A phenylalanine on a surface loop, just beyond a β-strand, is the landmark of this site on the probable GTP-binding protein EngB from Synergistota.

The target sequence is: MRWQAQLRVTAFTPEQIPPAEGPEIAFVGRSNVGKSTLLNGLMGQKLAHVSSKPGKTRSINFYSVEAGRKFTLVDLPGFGYAALSRSERESWNRLIGDFLSTRGALRLIVHLVDIRHGLLAKDEDFQEWSRNLETPVFVVFTKADKISSGKRSGLVRQYVSAGLRSWDKPLVCSSQEPKTIEALRSFIEAFLDRSDGASEEEGK

The starting design, a 77-residue minibinder, is: SSEEEKEKEEIKKKMEELKKQIEAYKKKGGSEADLESFYKQLIELNSDIQTLQKKFGTDQSELNQQLKSLVNSYDDL

Backbone model:
């Protein structure tokens, strides 16, 4: 289904995090994993800033999406954002951790991993930290166009055998391969539909 | 409302002032104190927009997009 999206809020501080407006799907990953480009591909619009270097700001972006129903994409700062002092970095890590662990409307965390590398140290830290979250963590590999299509399944199997954890079988995506983006959109739509009529956790 | 439009215009003026400061920094350079000041102003602008939205019960999509443009300009410094 075609998505119609807009930037709802940018939050720099905990006080600026808005009330939830329906189910939320968060995106995390290392800086330079291609998160902004993937988000723009999903939304069909150039709403997320794409740069060859990490940004200076430590903001959370909330995108309202209409696709037969309303939901929110939450764009979190990339791992390894190193422009800050240790104190500032610890405060931001606490903010992001608190958001992911306590946000009642959060239904899925998409962990973006570059298919060429698999889990690097910061990814391993995130996967270990997230083991106790109630919210499922689903892995999506990025930059699939950098690997021949015949090799992709083998690499994914290797990463899973080595301990990569994912709520469902990881998807493999490239912003340069529209069919892979359509598959991720369909996955998200189906995921939200499955939870819509069953039981939704309230007041988390 | 006329009050809402006045408050919106005040926020736009602050955004234009910050935009000029960032452009001057791009051309002439500056200090780390300048960068910290820009960041603080971005935080305050975001708070101003959220306060406006809450006060009048309206979405301020235009202001949010303008703020995002400033954030992007700051990030590129």
């Amino acid at each position: 289904m075609r998505w119609q999206a807009q930037l709802r809020v940018t939050a720099f501080t905990p006080e600026q995090i808005p009330p939830a407006e329906g189910p939320e799907i968060a995106f995390v990953g290392r800086s330079n994993v291609g998160k902004s480009t993937l988000l723009n591909g999903l939304m069909g619009q150039k709403l997320a800033h794409v740069s060859s270097k990490p940004g200076k700001t430590r903001s959370i972006n909330f995108y309202s999406v209409e696709a037969g129903r309303k939901f929110t994409l939450v764009d979190l700062p990339g791992f390894g954002y190193a422009a800050l002092s240790r104190s500032e970095r610890e405060s931001w890590n606490r903010l992001i951790g608190d958001f992911l662990s306590t946000r009642g409307a959060l239904r899925l965390i998409v962990h973006l991993v570059d298919i060429r590398h698999g889990l690097l140290a910061k990814d391993e830290d995130f996967q270990e930290w997230s083991r106790n979250l109630e919210t499922p963590v689903f892995v999506v590999f990025t930059k699939a166009d950098k690997i021949s299509s015949g090799k992709r399944s083998g690499l994914v199997r290797q990463y899973v055998s080595a301990g990569l954890r994912s709520w469902d079988k990881p998807l493999v995506c490239s912003s340069q391969e529209p069919k892979t983006i359509e598959a991720l959109r369909s996955f998200i739509e189906a995921f939200l539909d499955r939870s819509d009529g069953a039981s939704e956790e309230e007041g988390k | 409302s006329s009050e809402e439009e006045k408050e919106k215009e005040e926020i736009k003026k602050k955004m234009e002032e910050l935009k000029k400061q960032i452009e001057a920094y791009k051309k002439k350079g500056g200090s780390e104190a300048d960068l910290e000041s820009f960041y603080k102003q971005l935080i305050e602008l975001n708070s101003d927009i959220q306060t406006l939205q809450k006060k009048f019960g309206t979405d301020q999509s235009e202001l949010n997009q303008q703020l995002k443009s400033l954030v992007n300009s700051y990030d590129d410094l």

All structures and effects on binding here are a prediction model's guesses, presumably sensible but never measured.

The binder's second helix lies against that phenylalanine, Phe12, and the target's nearby Gln16. Its third helix runs from the target strand at Leu7 and Arg8 to the loop holding His49 and Thr57. Each mutant is made from the current lead, the best design so far, and judged against it.

The first mutant carries S61Q in the third helix, where serine only grazes the target's Gln6. The predicted binding outcome, relative to the starting design, is a gain, and this becomes the current lead. Gln61 hydrogen-bonds to Gln6, probably because its longer side chain spans the gap.

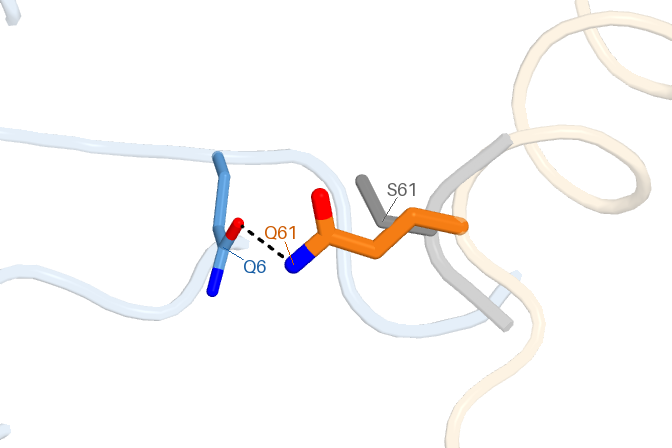
S61Q beside Gln6, with the old side chain gray, the new one orange and the target residue blue. Each close-up shows one of several predicted models, with close polar atoms joined by dashes; some don't hold up in repeat predictions, and the text doesn't count them.

S47T alters a second-helix serine that hydrogen-bonds to the target's Gln16. For this mutant, the modelled strength of binding persists, and the current lead stays. Threonine keeps the hydroxyl and the bond. Elsewhere, some packing on the target's Thr57 is lost and some on Lys56 gained.

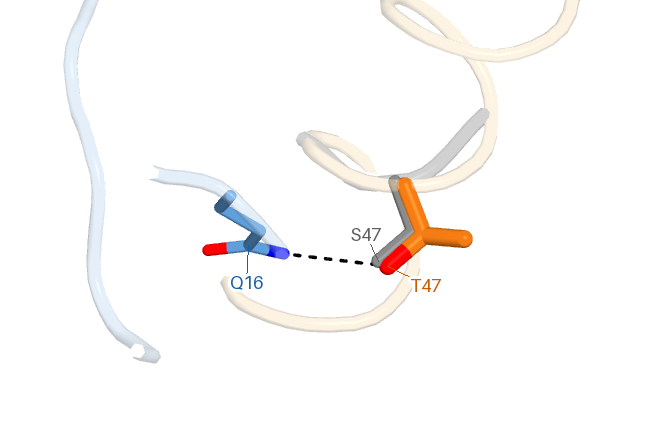
S47T beside the target's Gln16.

Y39W replaces a second-helix tyrosine resting against the target's Phe12 and Thr57. The computed effect on binding is strongly negative, so tyrosine stays. The binder can no longer be placed reliably, leaving no contacts to inspect. The larger ring may not fit between the two target loops.

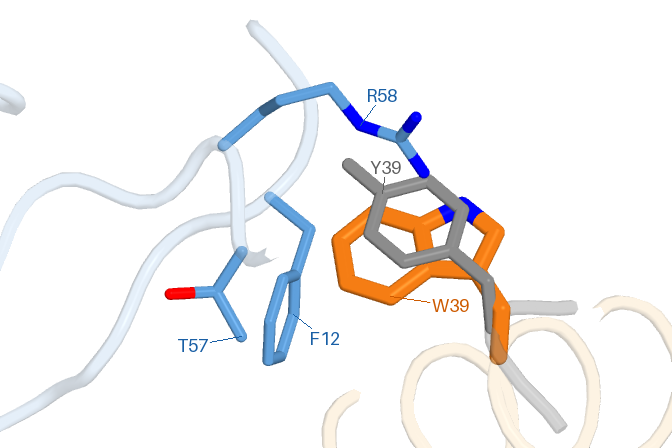
Y39W with the target's Phe12, Thr57 and Arg58.

N64Y puts a ring on the third helix where asparagine lightly touches the target's Leu7 and Arg8. In silico, it should lower affinity, and it is dropped. Tyr64 lies along the strand from Leu7 to Thr10, so more contact need not mean improvement. The strand's exposed backbone may prefer an amide partner.

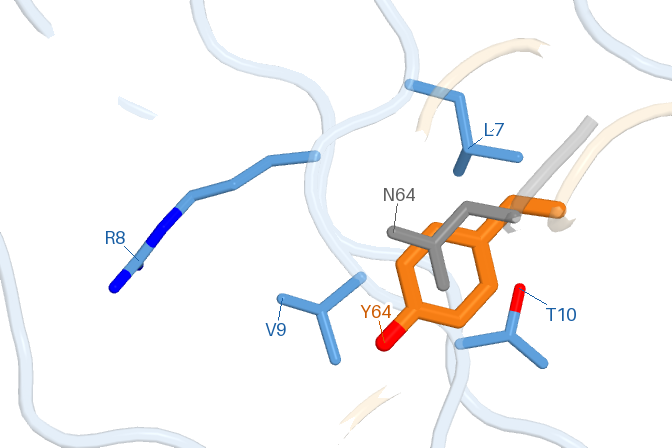
N64Y with the target's Leu7, Arg8, Val9 and Thr10.

The next mutant combines L42I, Q50T, Y74E and L77W. The binder's Leu42 skims the target's Phe12 and Thr57, Gln50 bonds to the backbone of Gln16, Tyr74 leans on Lys56 and Thr57, and Leu77 brushes Lys53 and Lys56. Against the current lead, the predicted outcome is a loss, and none is kept.

The binder now sits differently: Ile42 meets the target's Pro54, Glu74 meets Ser31 and Asn32, Trp77 reaches Asn32 and Arg116, and Thr50 has no stable partner. The shift cannot be assigned to any one change.

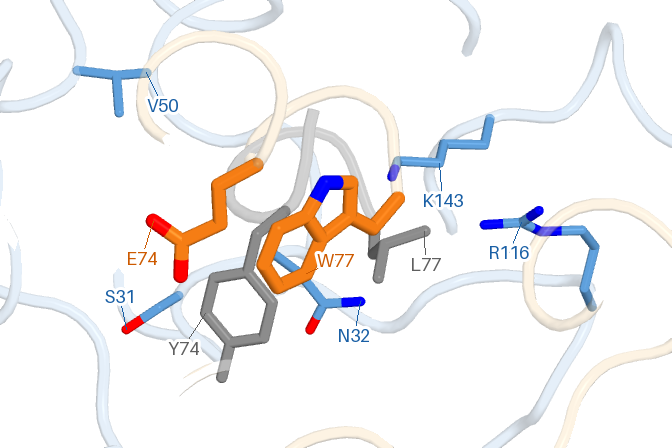
Y74E and L77W, with the old binder laid onto the new pose, near the target's Ser31, Asn32, Val50, Arg116 and Lys143.

N46S shortens a second-helix asparagine that hydrogen-bonds to the target's Thr10 backbone and Gln16 while touching Phe12. The expected strength of binding grows greatly, making this the current lead.

Ser46 keeps the Thr10 bond and the Phe12 contact but releases Gln16. Around it, the binder's Leu42, Ile43 and Gln50 settle onto the target's Phe12, Thr13 and Val9, respectively. A smaller side chain probably lets the helix seat more closely, outweighing the bonds that the binder's Asp76 loses to His49 and Lys53.

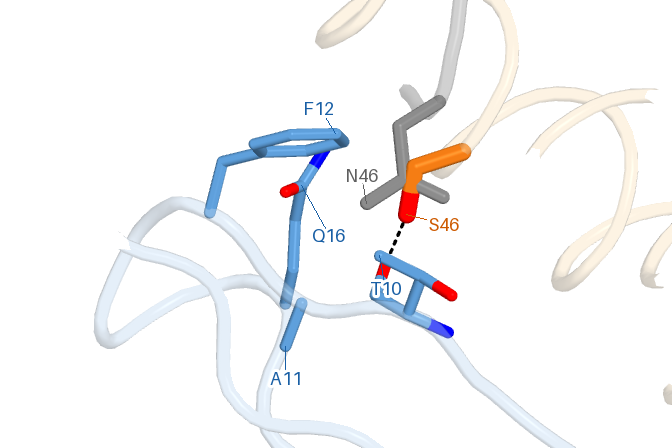
N46S with the target's Thr10, Ala11, Phe12 and Gln16.

Q65M changes a third-helix glutamine that just reaches the target's Leu47. Its modelled effect on binding is neutral, and the current lead stands. Methionine nestles against the target's Leu7 and Leu47, a reasonable hydrophobic match that seems insufficient alone.

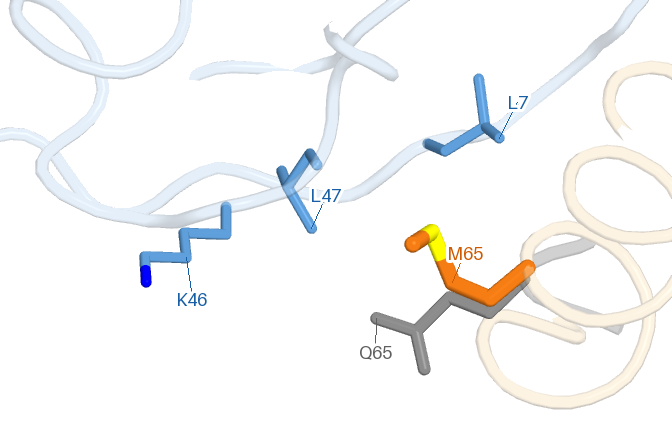
Q65M with the target's Leu7, Lys46 and Leu47.

N64Q lengthens an asparagine that by now hydrogen-bonds to the target backbone at Leu7 and Arg8. In silico, it should leave affinity about the same, so asparagine remains. Gln64 touches both residues and keeps the Arg8 bond, consistent with an amide suiting this spot better than tyrosine.

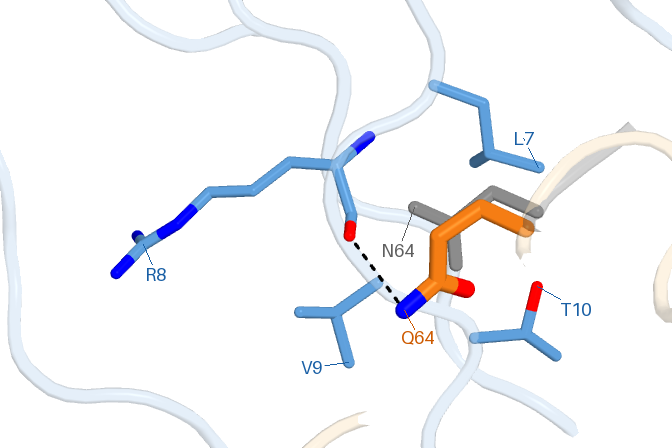
N64Q with the target's Leu7, Arg8, Val9 and Thr10.

I43Y replaces a second-helix isoleucine that presses on the target's Phe12 and Thr13 and bonds through its backbone to Gln16. The predicted binding outcome is a large loss, and isoleucine stays. Tyr43 contacts Thr13 and Gln16 but leaves Phe12, suggesting that a compact hydrophobic group against that ring matters.

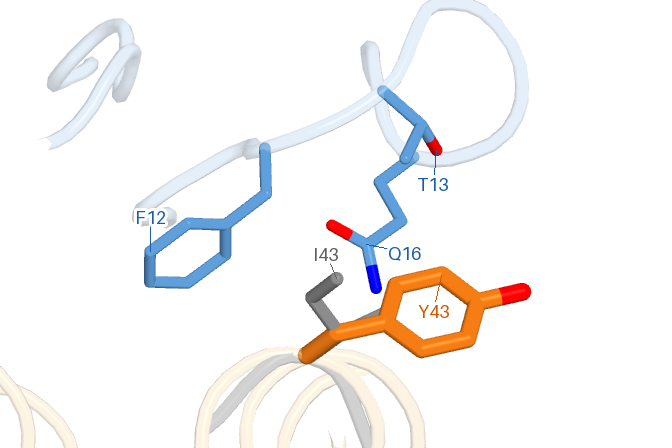
I43Y with the target's Phe12, Thr13 and Gln16.

D59T, L67Y, N72I and D75N come together. The binder's Asp59, in a loop, hydrogen-bonds to the target's Gln6. On the third helix, Leu67 grazes the target's Thr10, Asn72 bonds to His49, and Asp75 bonds to the Thr57 side chain and the Lys56 and Thr57 backbone. The computed strength of binding shrinks sharply, and the set is discarded.

Thr59 touches Gln6 and Arg8, and Tyr67 reaches Thr10 and Gln16, but Ile72 finds no lasting contact and Asn75 moves to the target's Arg58. The binder's Ser46 also loses its Thr10 bond. Losing the aspartate's network is a plausible cause, though it is not isolated here.

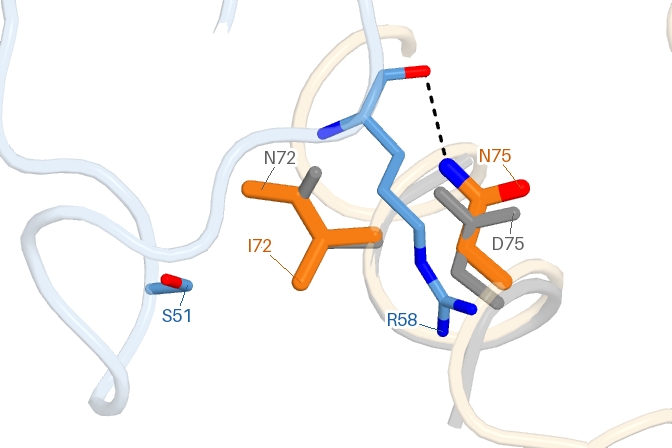
D75N and N72I, with the old binder laid onto the new pose, near the target's Ser51 and Arg58.

L67V trims the leucine that grazes the target's Thr10. The predicted effect on binding is negative, so leucine is retained. Valine touches Thr10 just as faintly, and the contacts do not explain the result.

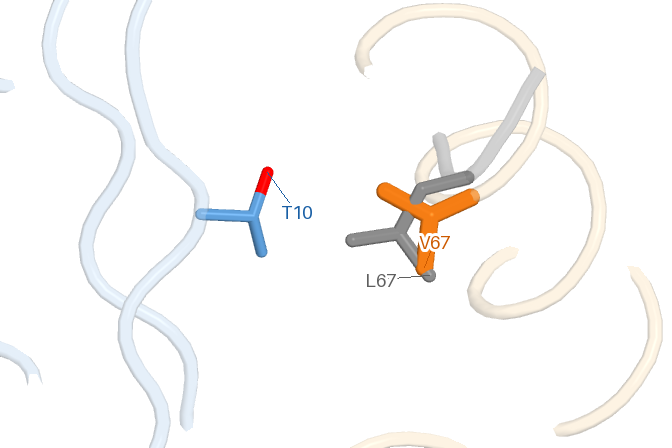
L67V beside the target's Thr10.

Another mutant joins I43W, Q53W, D75H and L77Q. The binder's Ile43 sits on the target's Phe12 and Thr13, and Asp75 grips the loop from Gly55 to Thr57. Gln53 only skims the target's Arg8 and Val9, as Leu77 does Lys56. In silico, the set should lower affinity greatly, and it is dropped. No dependable arrangement of the complex emerges. Bulk at position 43 or removal of Asp75 could be responsible, but the changes cannot be separated.

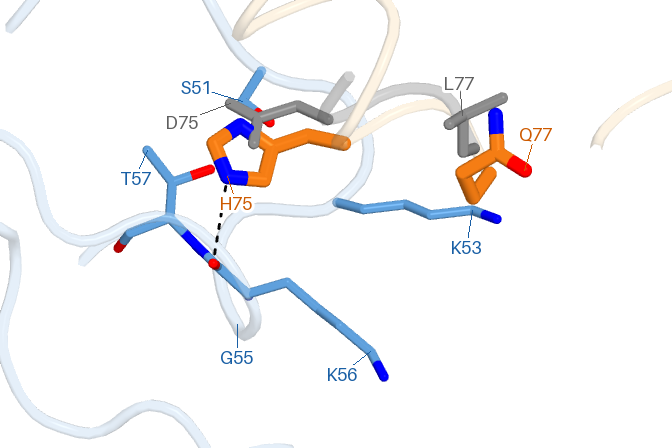
D75H and L77Q with the target's Ser51, Lys53, Gly55, Lys56 and Thr57.

L77A shortens the binder's terminal residue, which brushes the target's Lys56. The expected binding outcome is a wash, leaving the current lead in place. Ala77 and Tyr74 both bond to Lys56 through their backbones, and the leucine side chain appears to contribute little.

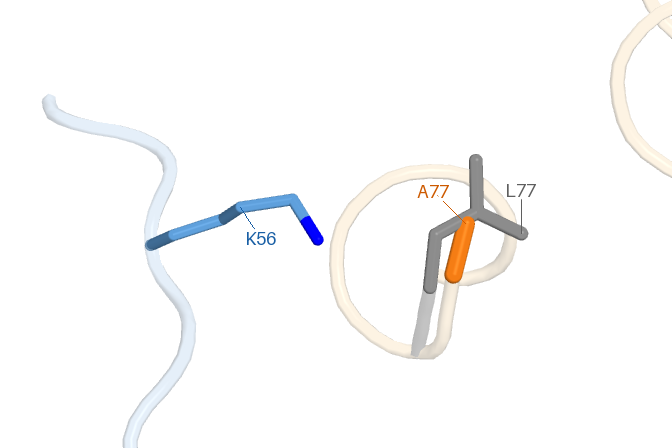
L77A beside the target's Lys56.

D59N, Q65M, K68A and N72H are tried as a group. Beforehand, the binder's Asp59 bonds to the target's Gln6, Gln65 just reaches Leu47, Lys68 rests on Leu7, and Asn72 bonds to His49. The modelled strength of binding grows, and all four pass into the current lead.

Asn59 keeps the Gln6 bond, Met65 covers Leu7 and Leu47, Ala68 makes only faint contact, and His72 lies against His49. The binder's Asp75 adds a backbone bond to the target's Lys56. Since Q65M alone is neutral, the gain presumably needs at least one of its companions.

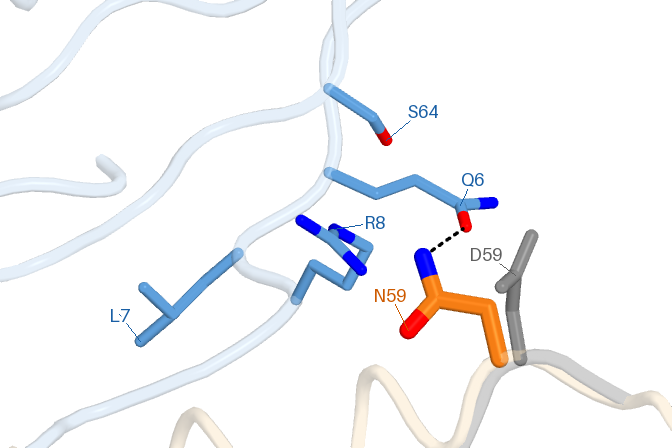
D59N with the target's Gln6, Leu7, Arg8 and Ser64.

L67K puts a charge where leucine now lightly touches the target's Thr10 and Phe12. The computed effect on binding is negative, and the change is not kept. Lys67 gains a hydrogen bond to Thr10, while the binder's Asp75 loses its new backbone bond. With valine also worse, leucine may serve mainly to support the binder's own helices.

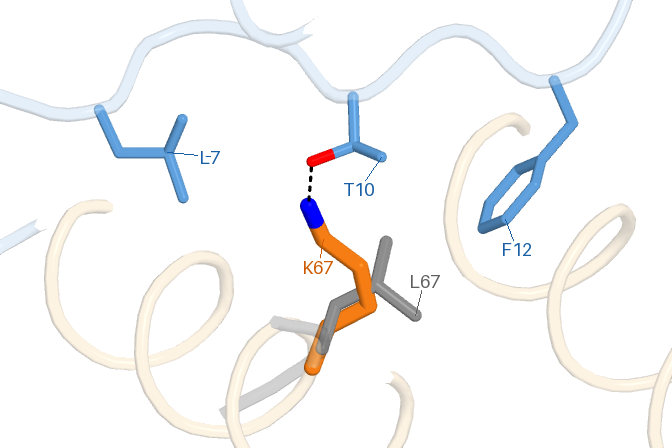
L67K with the target's Leu7, Thr10 and Phe12.

S46Q enlarges the serine that bonds to the target's Thr10 backbone and touches Phe12. In silico, it should lower affinity, so serine stays. Gln46 keeps those contacts and also presses on Thr10 and Gln16. Like asparagine, it may hold the helix too far out.

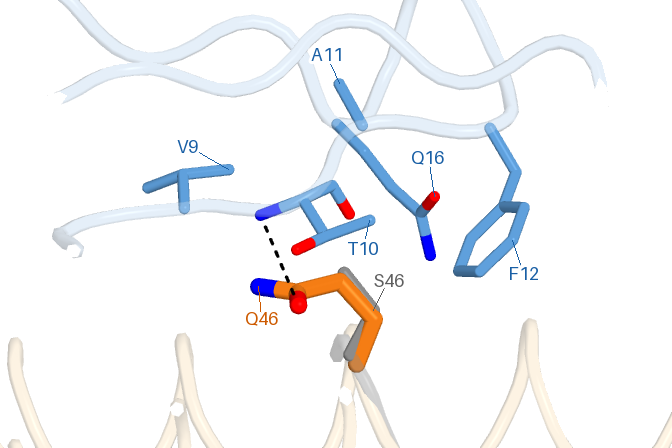
S46Q with the target's Val9, Thr10, Ala11, Phe12 and Gln16.

The best design overall carries N46S, D59N, S61Q, Q65M, K68A and N72H. It is predicted to bind far better than the start, with a confidently modelled interface.

Its sequence is: SSEEEKEKEEIKKKMEELKKQIEAYKKKGGSEADLESFYKQLIELSSDIQTLQKKFGTNQQELNMQLASLVHSYDDL

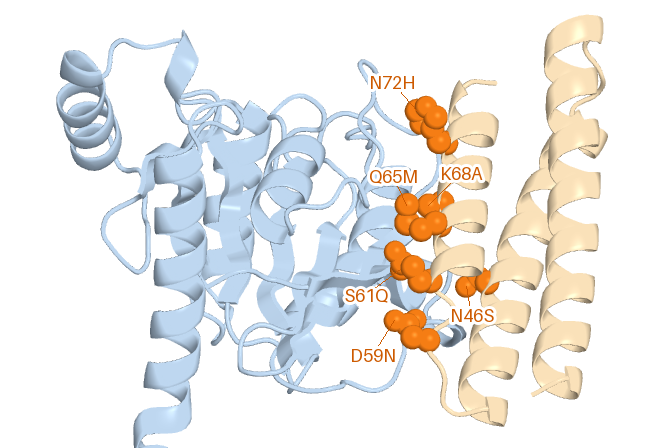
The whole final complex, with the target pale blue, the binder pale orange and side chains that differ from the start as orange spheres.

The predictions favor a binder that surrounds the target's Phe12 with Tyr39, Leu42, Ile43 and Val71, and places a small serine at position 46 to bond with the Thr10 backbone. Polar groups at binder positions 47 and 50 engage the target's Gln16. Along the target strand from Gln6 to Arg8, amides at binder positions 53, 59, 61 and 64 supply hydrogen bonds, with Met65 covering the nearby leucines. At the other end, the binder's His72 meets His49, and its Asp75 holds the loop around Thr57, though that aspartate is only ever changed alongside other residues.

The predictions disfavor tryptophan at binder position 39, aromatic rings at 43 and 64, longer side chains at 46, and replacing Leu67. On this surface, a close fit appears to count for more than added bulk or an extra contact.